# Substitutions in a nanobody against a Propioniciclava MGMT family protein

The target is an MGMT family protein from Propioniciclava.

Target sequence: MPPEHADAIARVLLAVSVIPAGRVATYGDIGRVAGVGPRQVGAVLRDHDEREQGASVPWWRVLSASGTSPVLDAARPFWDAEGITVDASGRGCRLRAYRADPHQLAADYAAALTAGAAGPDGRGVTLS

Starting nanobody, numbered sequentially along the chain: EVQLVESGGGLVQPGGSLRLSCAASGRTSSLSLMGWFRQAPGQEREFVALIFRRRGGTDYSDSAKGRFTISRDNAKNTVYLQMNSLKPEDTGVYFCAAINFTEDGLEYWGQGTQVTVSS

A model of the two together, with the target as the first chain:
Amino acid sequence: MPPEHADAIARVLLAVSVIPAGRVATYGDIGRVAGVGPRQVGAVLRDHDEREQGASVPWWRVLSASGTSPVLDAARPFWDAEGITVDASGRGCRLRAYRADPHQLAADYAAALTAGAAGPDGRGVTLS
Amino acid sequence: EVQLVESGGGLVQPGGSLRLSCAASGRTSSLSLMGWFRQAPGQEREFVALIFRRRGGTDYSDSAKGRFTISRDNAKNTVYLQMNSLKPEDTGVYFCAAINFTEDGLEYWGQGTQVTVSS
């Protein structure tokens, strides 16, 4: 069993967990940080409590490449709490306004890995 | 393709308890989580609680923490919301939701069950 595959779920969940409140990332953004494709990111999120019993990750912050959410109605209360405004299309938000900086996301992910901090949850784990 | 049926709502006095149920049928194996949302008249729909399908991780709104408990019976494809210490501000229609996360993800909603907390 390759070591990289044994950790892929944990890498995706950690990458999602460091998206700051009020920001979003695409499946592709998470995939680049975690070293997997965007379809694998989606599969991990579908089953994401497998590694983190009793915790959730901020799934409402992960969007398609066009900034749309196929589960917008469920995401909306979390977006309202974080100040993410639905765009004119009614199906997502403006990525230009809300997308987490990909470089900073990668840096925060790397910092979370080296700190050995808490695993992924619905709260961000970024401390710097 | 997934159908959700809520039950267990009703009228209760402040401080009372209710247990809501949400039975899921259809293609439930692809669901990521199920949860409860509520909406009072004239208000936006608000998150209450969720539970993840596989290992049962839970999350609660601030207003629900300590008073409400979400649980599941996977054999029956049913999720429950135990609501204790109810307050008038808990009044509203409670909707069950089920979500499949992916780029092609889908969300499913029940028709809602009324909860009224009044003296």
């Amino acid at each position: 069993m390759p070591p990289e595959h044994a950790d892929a779920i944990a890498r995706v969940l950690l990458a999602v967990s460091v998206i700051p409140a009020g920001r979003v990332a695409t499946y592709g953004d998470i995939g680049r940080v975690a070293g997997v494709g965007p379809r694998q990111v989606g599969a991990v999120l579908r089953d994401h409590d497998e590694r983190e019993q009793g915790a959730s990750v901020p799934w409402w912050r992960v969007l398609s490449a066009s900034g749309t959410s196929p589960v917008l109605d469920a995401a909306r209360p979390f977006w309202d709490a974080e100040g993410i405004t639905v765009d004119a299309s009614g199906r997502g938000c403006r990525l230009r306004a809300y997308r987490a900086d990909p470089h900073q996301l990668a840096a925060d992910y790397a910092a979370a890995l080296t700190a050995g901090a808490a695993g992924p949850d619905g709260r961000g784990v970024t401390l710097s | 393709e997934v159908q959700l049926v809520e039950s267990g709502g009703g009228l209760v006095q402040p401080g009372g308890s209710l247990r809501l149920s949400c039975a899921a049928s259809g293609r439930t194996s692809s669901l990521s989580l199920m949860g409860w949302f509520r909406q009072a008249p004239g208000q936006e729909r608000e998150f209450v609680a969720l539970i993840f399908r596989r290992r049962g991780g839970t999350d609660y709104s601030d207003s629900a923490k300590g008073r409400f408990t979400i649980s599941r019976d996977n054999a029956k494809n049913t999720v429950y919301l135990q609501m204790n210490s109810l307050k008038p501000e808990d009044t509203g229609v409670y909707f069950c939701a089920a979500i499949n996360f992916t780029e092609d993800g889908l969300e499913y909603w029940g028709q809602g069950t009324q909860v009224t907390v009044s003296s």

All structures and binding outcomes here are computed, and none has been checked by experiment.

## 1. Would F101L help or hurt the interaction with the target?

It is predicted to help a great deal. In the binder's CDR3, Phe101 rests against the target's Leu45, Arg46, Trp59 and Val71. Leucine keeps only Leu45 and Trp59, but its backbone gains a hydrogen bond to the target's Tyr27. The smaller hydrophobic side chain may let the loop settle where that bond can form. This variant becomes the current lead.

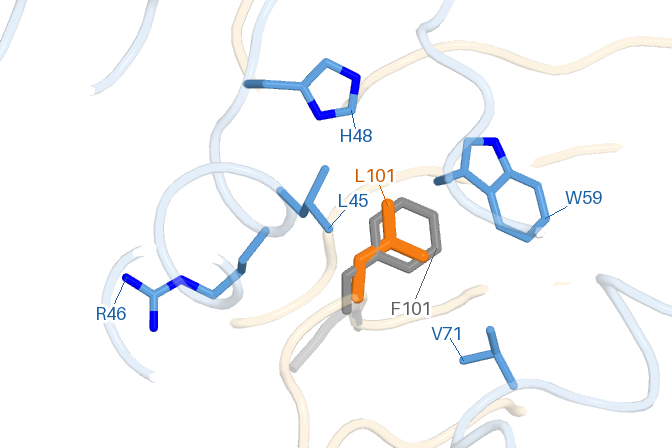
F101L near the target's Leu45, Arg46, Trp59 and Val71, with the old side chain gray, the new one orange and target residues blue. Dashes in these pictures mark polar contacts in a single prediction; a bond that most other predictions lack is treated as absent in the text.

## 2. Does D104G compromise recognition of the target?

Yes, the prediction is much worse. Asp104 in CDR3 only grazes the target's Pro70, yet with glycine no reliable complex emerges. So slight a contact cannot explain this, though glycine may make the loop too flexible.

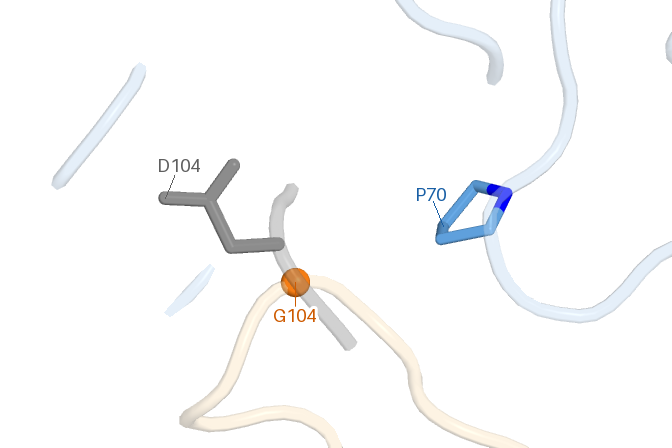
D104G, overlaid on the earlier pose, beside the target's Pro70.

## 3. If the current lead acquired R55W, which way would binding move?

Sharply downward, by prediction. Arg55 in CDR2 lies against the target's Asp49, forming a salt bridge and a backbone hydrogen bond with it. Tryptophan leaves the binder without a dependable placement, perhaps because a bulky neutral ring suits this acidic loop poorly.

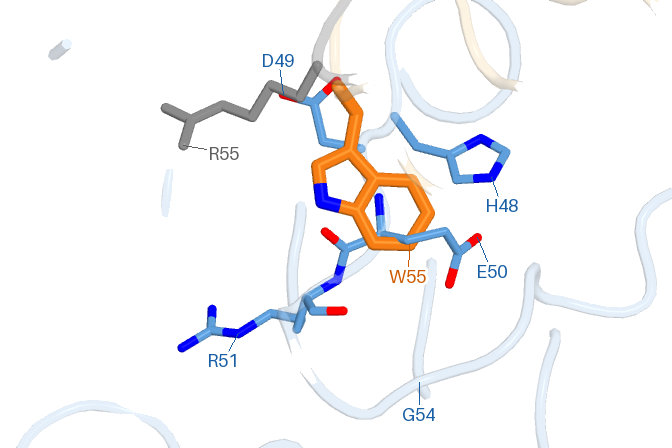
R55W, overlaid on the earlier pose, near the target's His48, Asp49 and Arg51.

## 4. Is T102A worth synthesizing for tighter binding?

No, it is expected to bind far worse. Thr102 in CDR3 sits against Gly42 and Arg46 of a target helix. With alanine the binding mode becomes uncertain, suggesting that a lone methyl group is too little to fill this spot.

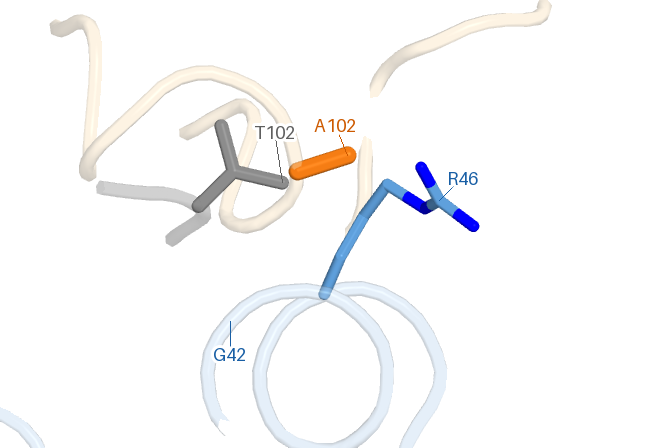
T102A, overlaid on the earlier pose, with the target's Gly42 and Arg46.

## 5. Could R54G with G105S give the binder a tighter hold?

No, the modelled hold is much looser. Arg54 in CDR2 forms a salt bridge with the target's Asp49, which glycine scarcely reaches. In CDR3, Gly105 brushes the target's Pro70, and serine adds only a faint touch on Val71. The lost charge pair is a plausible cause, but neither substitution is tested alone.

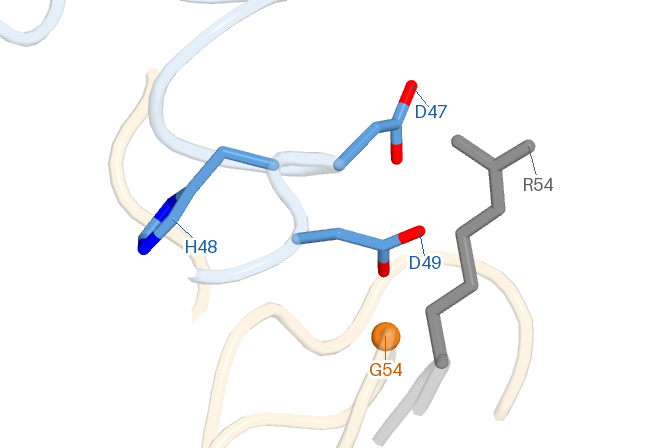
R54G near the target's Asp47, His48 and Asp49.

## 6. Would S30R help or hurt the interaction?

It helps, according to the prediction. Ser30 in CDR1 has little contact with the target's Arg46, and arginine puts a positive charge near that residue, which would ordinarily repel. Elsewhere, the binder's Glu107 gains a hydrogen bond to the backbone of the target's Leu72. The local contacts do not explain the gain, which may be indirect. S30R joins F101L in the current lead.

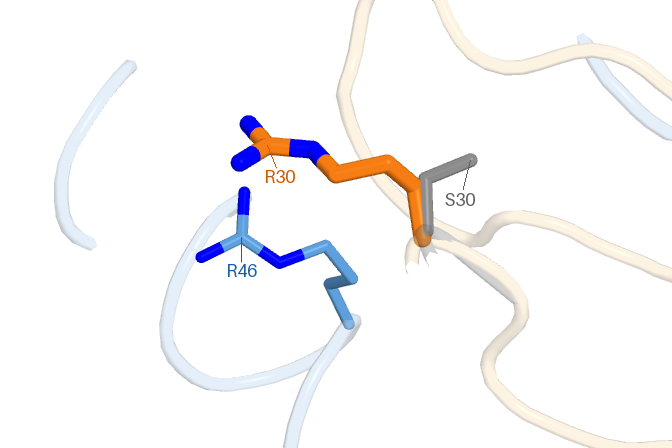
S30R beside the target's Arg46.

## 7. Does T58D with D59L compromise recognition?

Yes, predicted recognition suffers badly. In CDR2, Thr58 has no lasting target contact, and aspartate only skims the target's Gly54. The binder's Asp59 lightly touches the target's Ser56, whereas leucine leans on the target's Phe78.

The binder also gains contacts from Phe47 to the target's Pro77, from Leu50 to its Phe78, and from Arg54, by a salt bridge, to its Asp47. These additions do not account for the decline, and the blame cannot be assigned to either substitution.

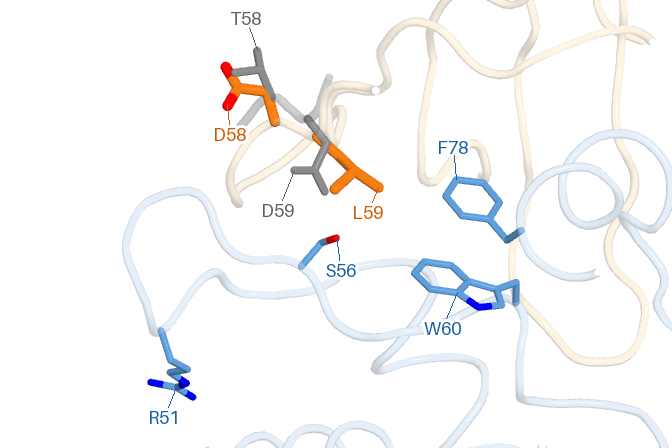
T58D and D59L near the target's Arg51, Ser56, Trp60 and Phe78.

## 8. If the current lead acquired F52Y and L106W, which way would binding move?

Upward, the prediction says. Phe52 in CDR2 lies against the target's His48, Asp49 and Ser56. Tyrosine keeps the first two and adds a hydrogen bond to the target's Trp59. At CDR3 position 106, leucine and tryptophan alike only graze the target's Pro70 and Val71. The binder's Arg54 loses a hydrogen bond to the backbone of the target's Asp47.

Tyrosine's hydroxyl offers a reasonable explanation, although the gain belongs to the pair. Both substitutions enter the current lead.

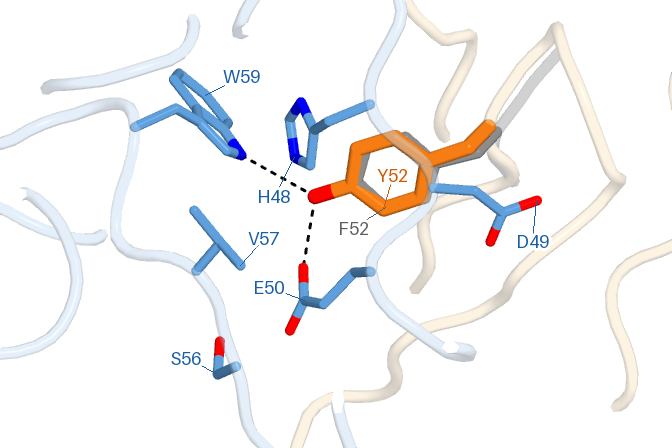
F52Y among the target's His48, Asp49, Ser56 and Trp59.

## 9. Is R55S with E103V worth synthesizing for tighter binding?

No, its computed binding is much poorer. The binder's Arg55 lies along the target's Asp49 and bonds to it through the backbone, while Glu103 in CDR3 rests on the target's Tyr27. The variant has no convincing docked position. Either shortened side chain could be responsible, since each might give up a contact.

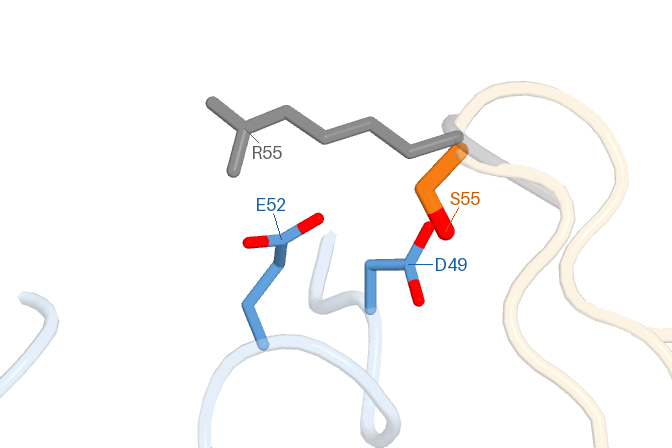
R55S, overlaid on the earlier pose, near the target's Asp49 and Glu52.

## 10. Could E107D give the binder a tighter hold?

No, a far looser hold is predicted. Glu107 in CDR3 lies against the target's Val71 and Asp73 and hydrogen-bonds to the backbone of Asp73 and Ala74, despite sharing Asp73's charge. With aspartate, no trustworthy complex forms. One carbon shorter, it may fall short of those bonds while keeping the repulsion.

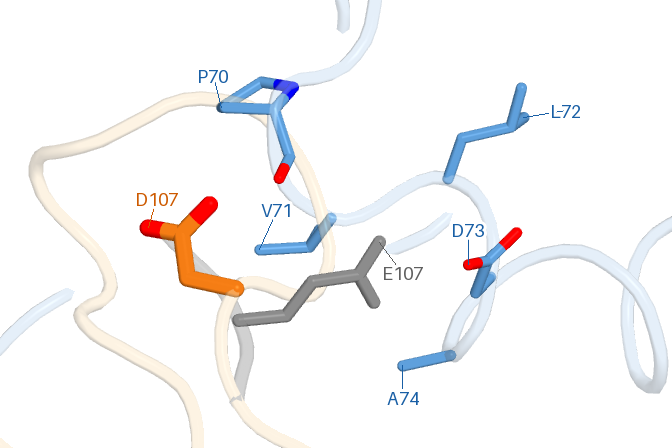
E107D, overlaid on the earlier pose, beside the target's Pro70 through Ala74.

## 11. Would T58Y help or hurt the interaction?

It hurts severely in the model. The binder's Thr58 makes no consistent target contact, yet tyrosine leaves the placement unresolved. Contacts offer no explanation. Both variants that replace this threonine fare poorly, so it might support the shape of CDR2.

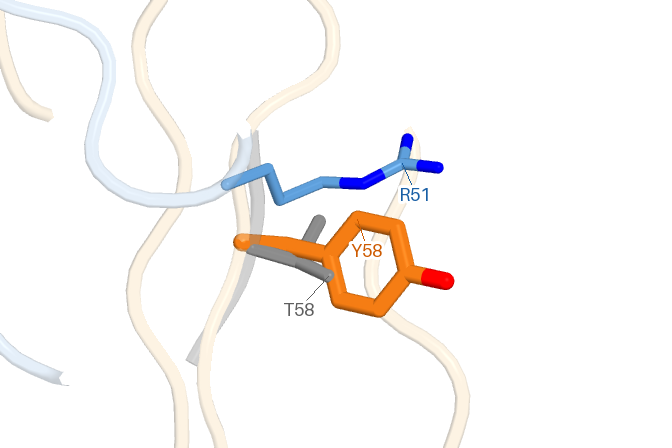
T58Y, overlaid on the earlier pose, near the target's Arg51.

## 12. Does E103V with E107D compromise recognition?

Yes, predicted recognition falls steeply. The binder's Glu103 rests on the target's Tyr27, and its Glu107 bonds to the target backbone at Asp73 and Ala74. The double variant cannot be placed with confidence. Because E107D does this alone, the effect of E103V remains unknown.

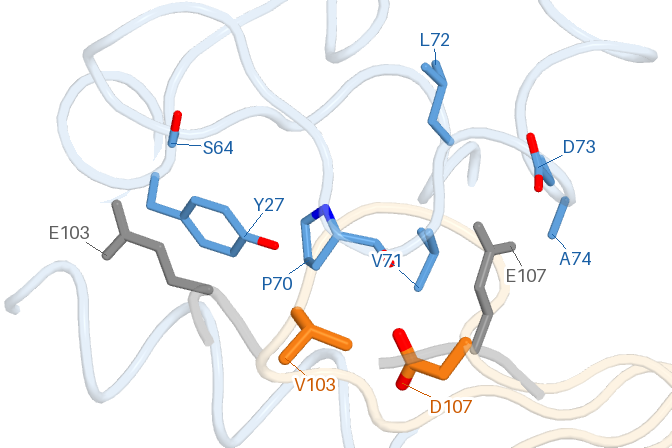
E103V and E107D, overlaid on the earlier pose, near the target's Tyr27, Val71, Asp73 and Ala74.

## 13. If the current lead acquired T102G, which way would binding move?

Far downward, as modelled. The binder's Thr102 sits against the target's Arg46, and glycine, like alanine, yields no settled binding mode. Together they suggest that threonine's branched bulk or its hydroxyl matters here.

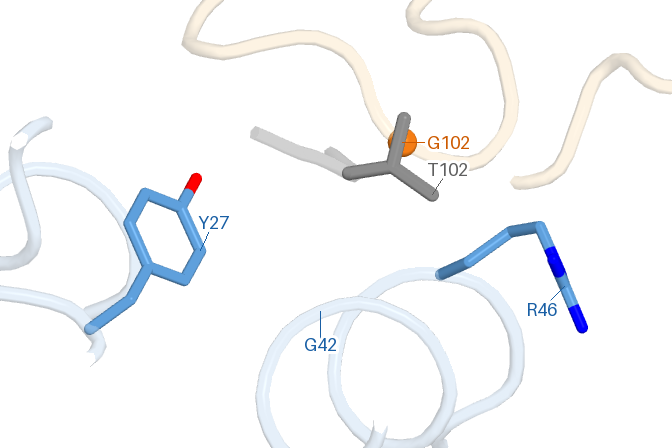
T102G, overlaid on the earlier pose, with the target's Tyr27, Gly42 and Arg46.

## 14. Is L101M worth synthesizing for tighter binding?

No, much weaker binding is expected. The binder's Leu101 nestles against the target's Leu45 and Trp59, with its backbone bonded to Tyr27. Methionine gives no credible complex. Since leucine outperforms both phenylalanine and methionine, its compact, branched shape seems to matter beyond hydrophobicity alone.

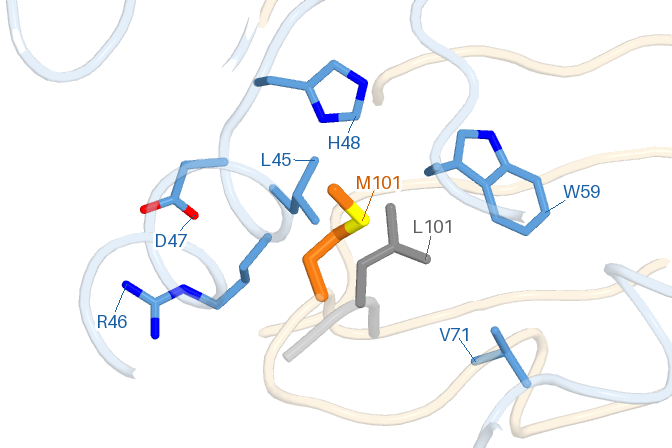
L101M, overlaid on the earlier pose, near the target's Leu45, Arg46, Trp59 and Val71.

## 15. Could N100M give the binder a tighter hold?

No, the predicted hold stays similar. Asn100 in CDR3 skims the target's Arg46 and Val71, while methionine settles against Arg46. The binder's Thr102 gains contact with the target's Tyr27 and a hydrogen bond to Arg46. However, the binder's Ser32 stops packing against Arg46, its Leu101 loses the bond to Tyr27, and its Arg55 nears the target's like-charged Arg51. Gains and losses appear to cancel, and N100M is not kept.

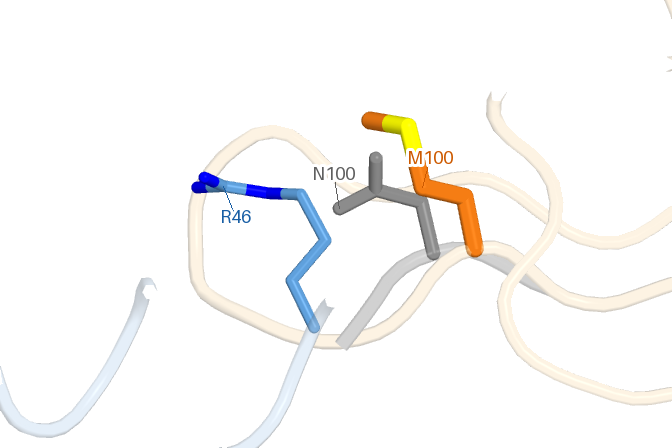
N100M beside the target's Arg46.

## Which design comes out best?

The design from trial 8 carries S30R, F52Y, F101L and L106W. It has a confidently modelled interface and is predicted to bind far better than the starting nanobody.

Final sequence: EVQLVESGGGLVQPGGSLRLSCAASGRTSRLSLMGWFRQAPGQEREFVALIYRRRGGTDYSDSAKGRFTISRDNAKNTVYLQMNSLKPEDTGVYFCAAINLTEDGWEYWGQGTQVTVSS

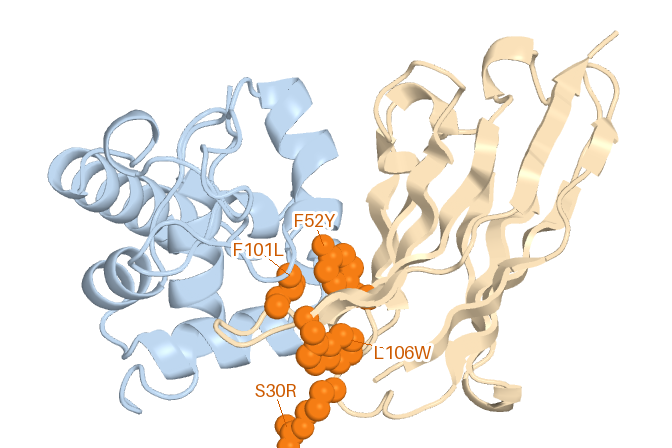
The final complex, with the target pale blue, the binder pale orange and side chains that differ from the start as orange spheres.

## What does this target want from a binder?

In CDR3, the predictions favor leucine at 101 against the target's Leu45 and Trp59, threonine at 102 against its Arg46, and glutamate at 107, long enough to reach its backbone at Asp73 and Ala74. In CDR2, they favor arginines at 54 and 55 beside the target's acidic Asp47 and Asp49, and tyrosine at 52 bonding to its Trp59, though the evidence for 52 and 54 comes from paired substitutions. Arg30 and, jointly with Tyr52, Trp106 are favored for less clear reasons.

The binder's Phe37, Phe47, Ile99 and Trp109 supply hydrophobic contact along the target's Val71 to Phe78 stretch, but are never varied.

The predictions argue against shortening binder residues 102 or 107, putting methionine at 101 or tryptophan at 55, and treating Thr58 or Asp104 as free to change because they have so little contact with the target.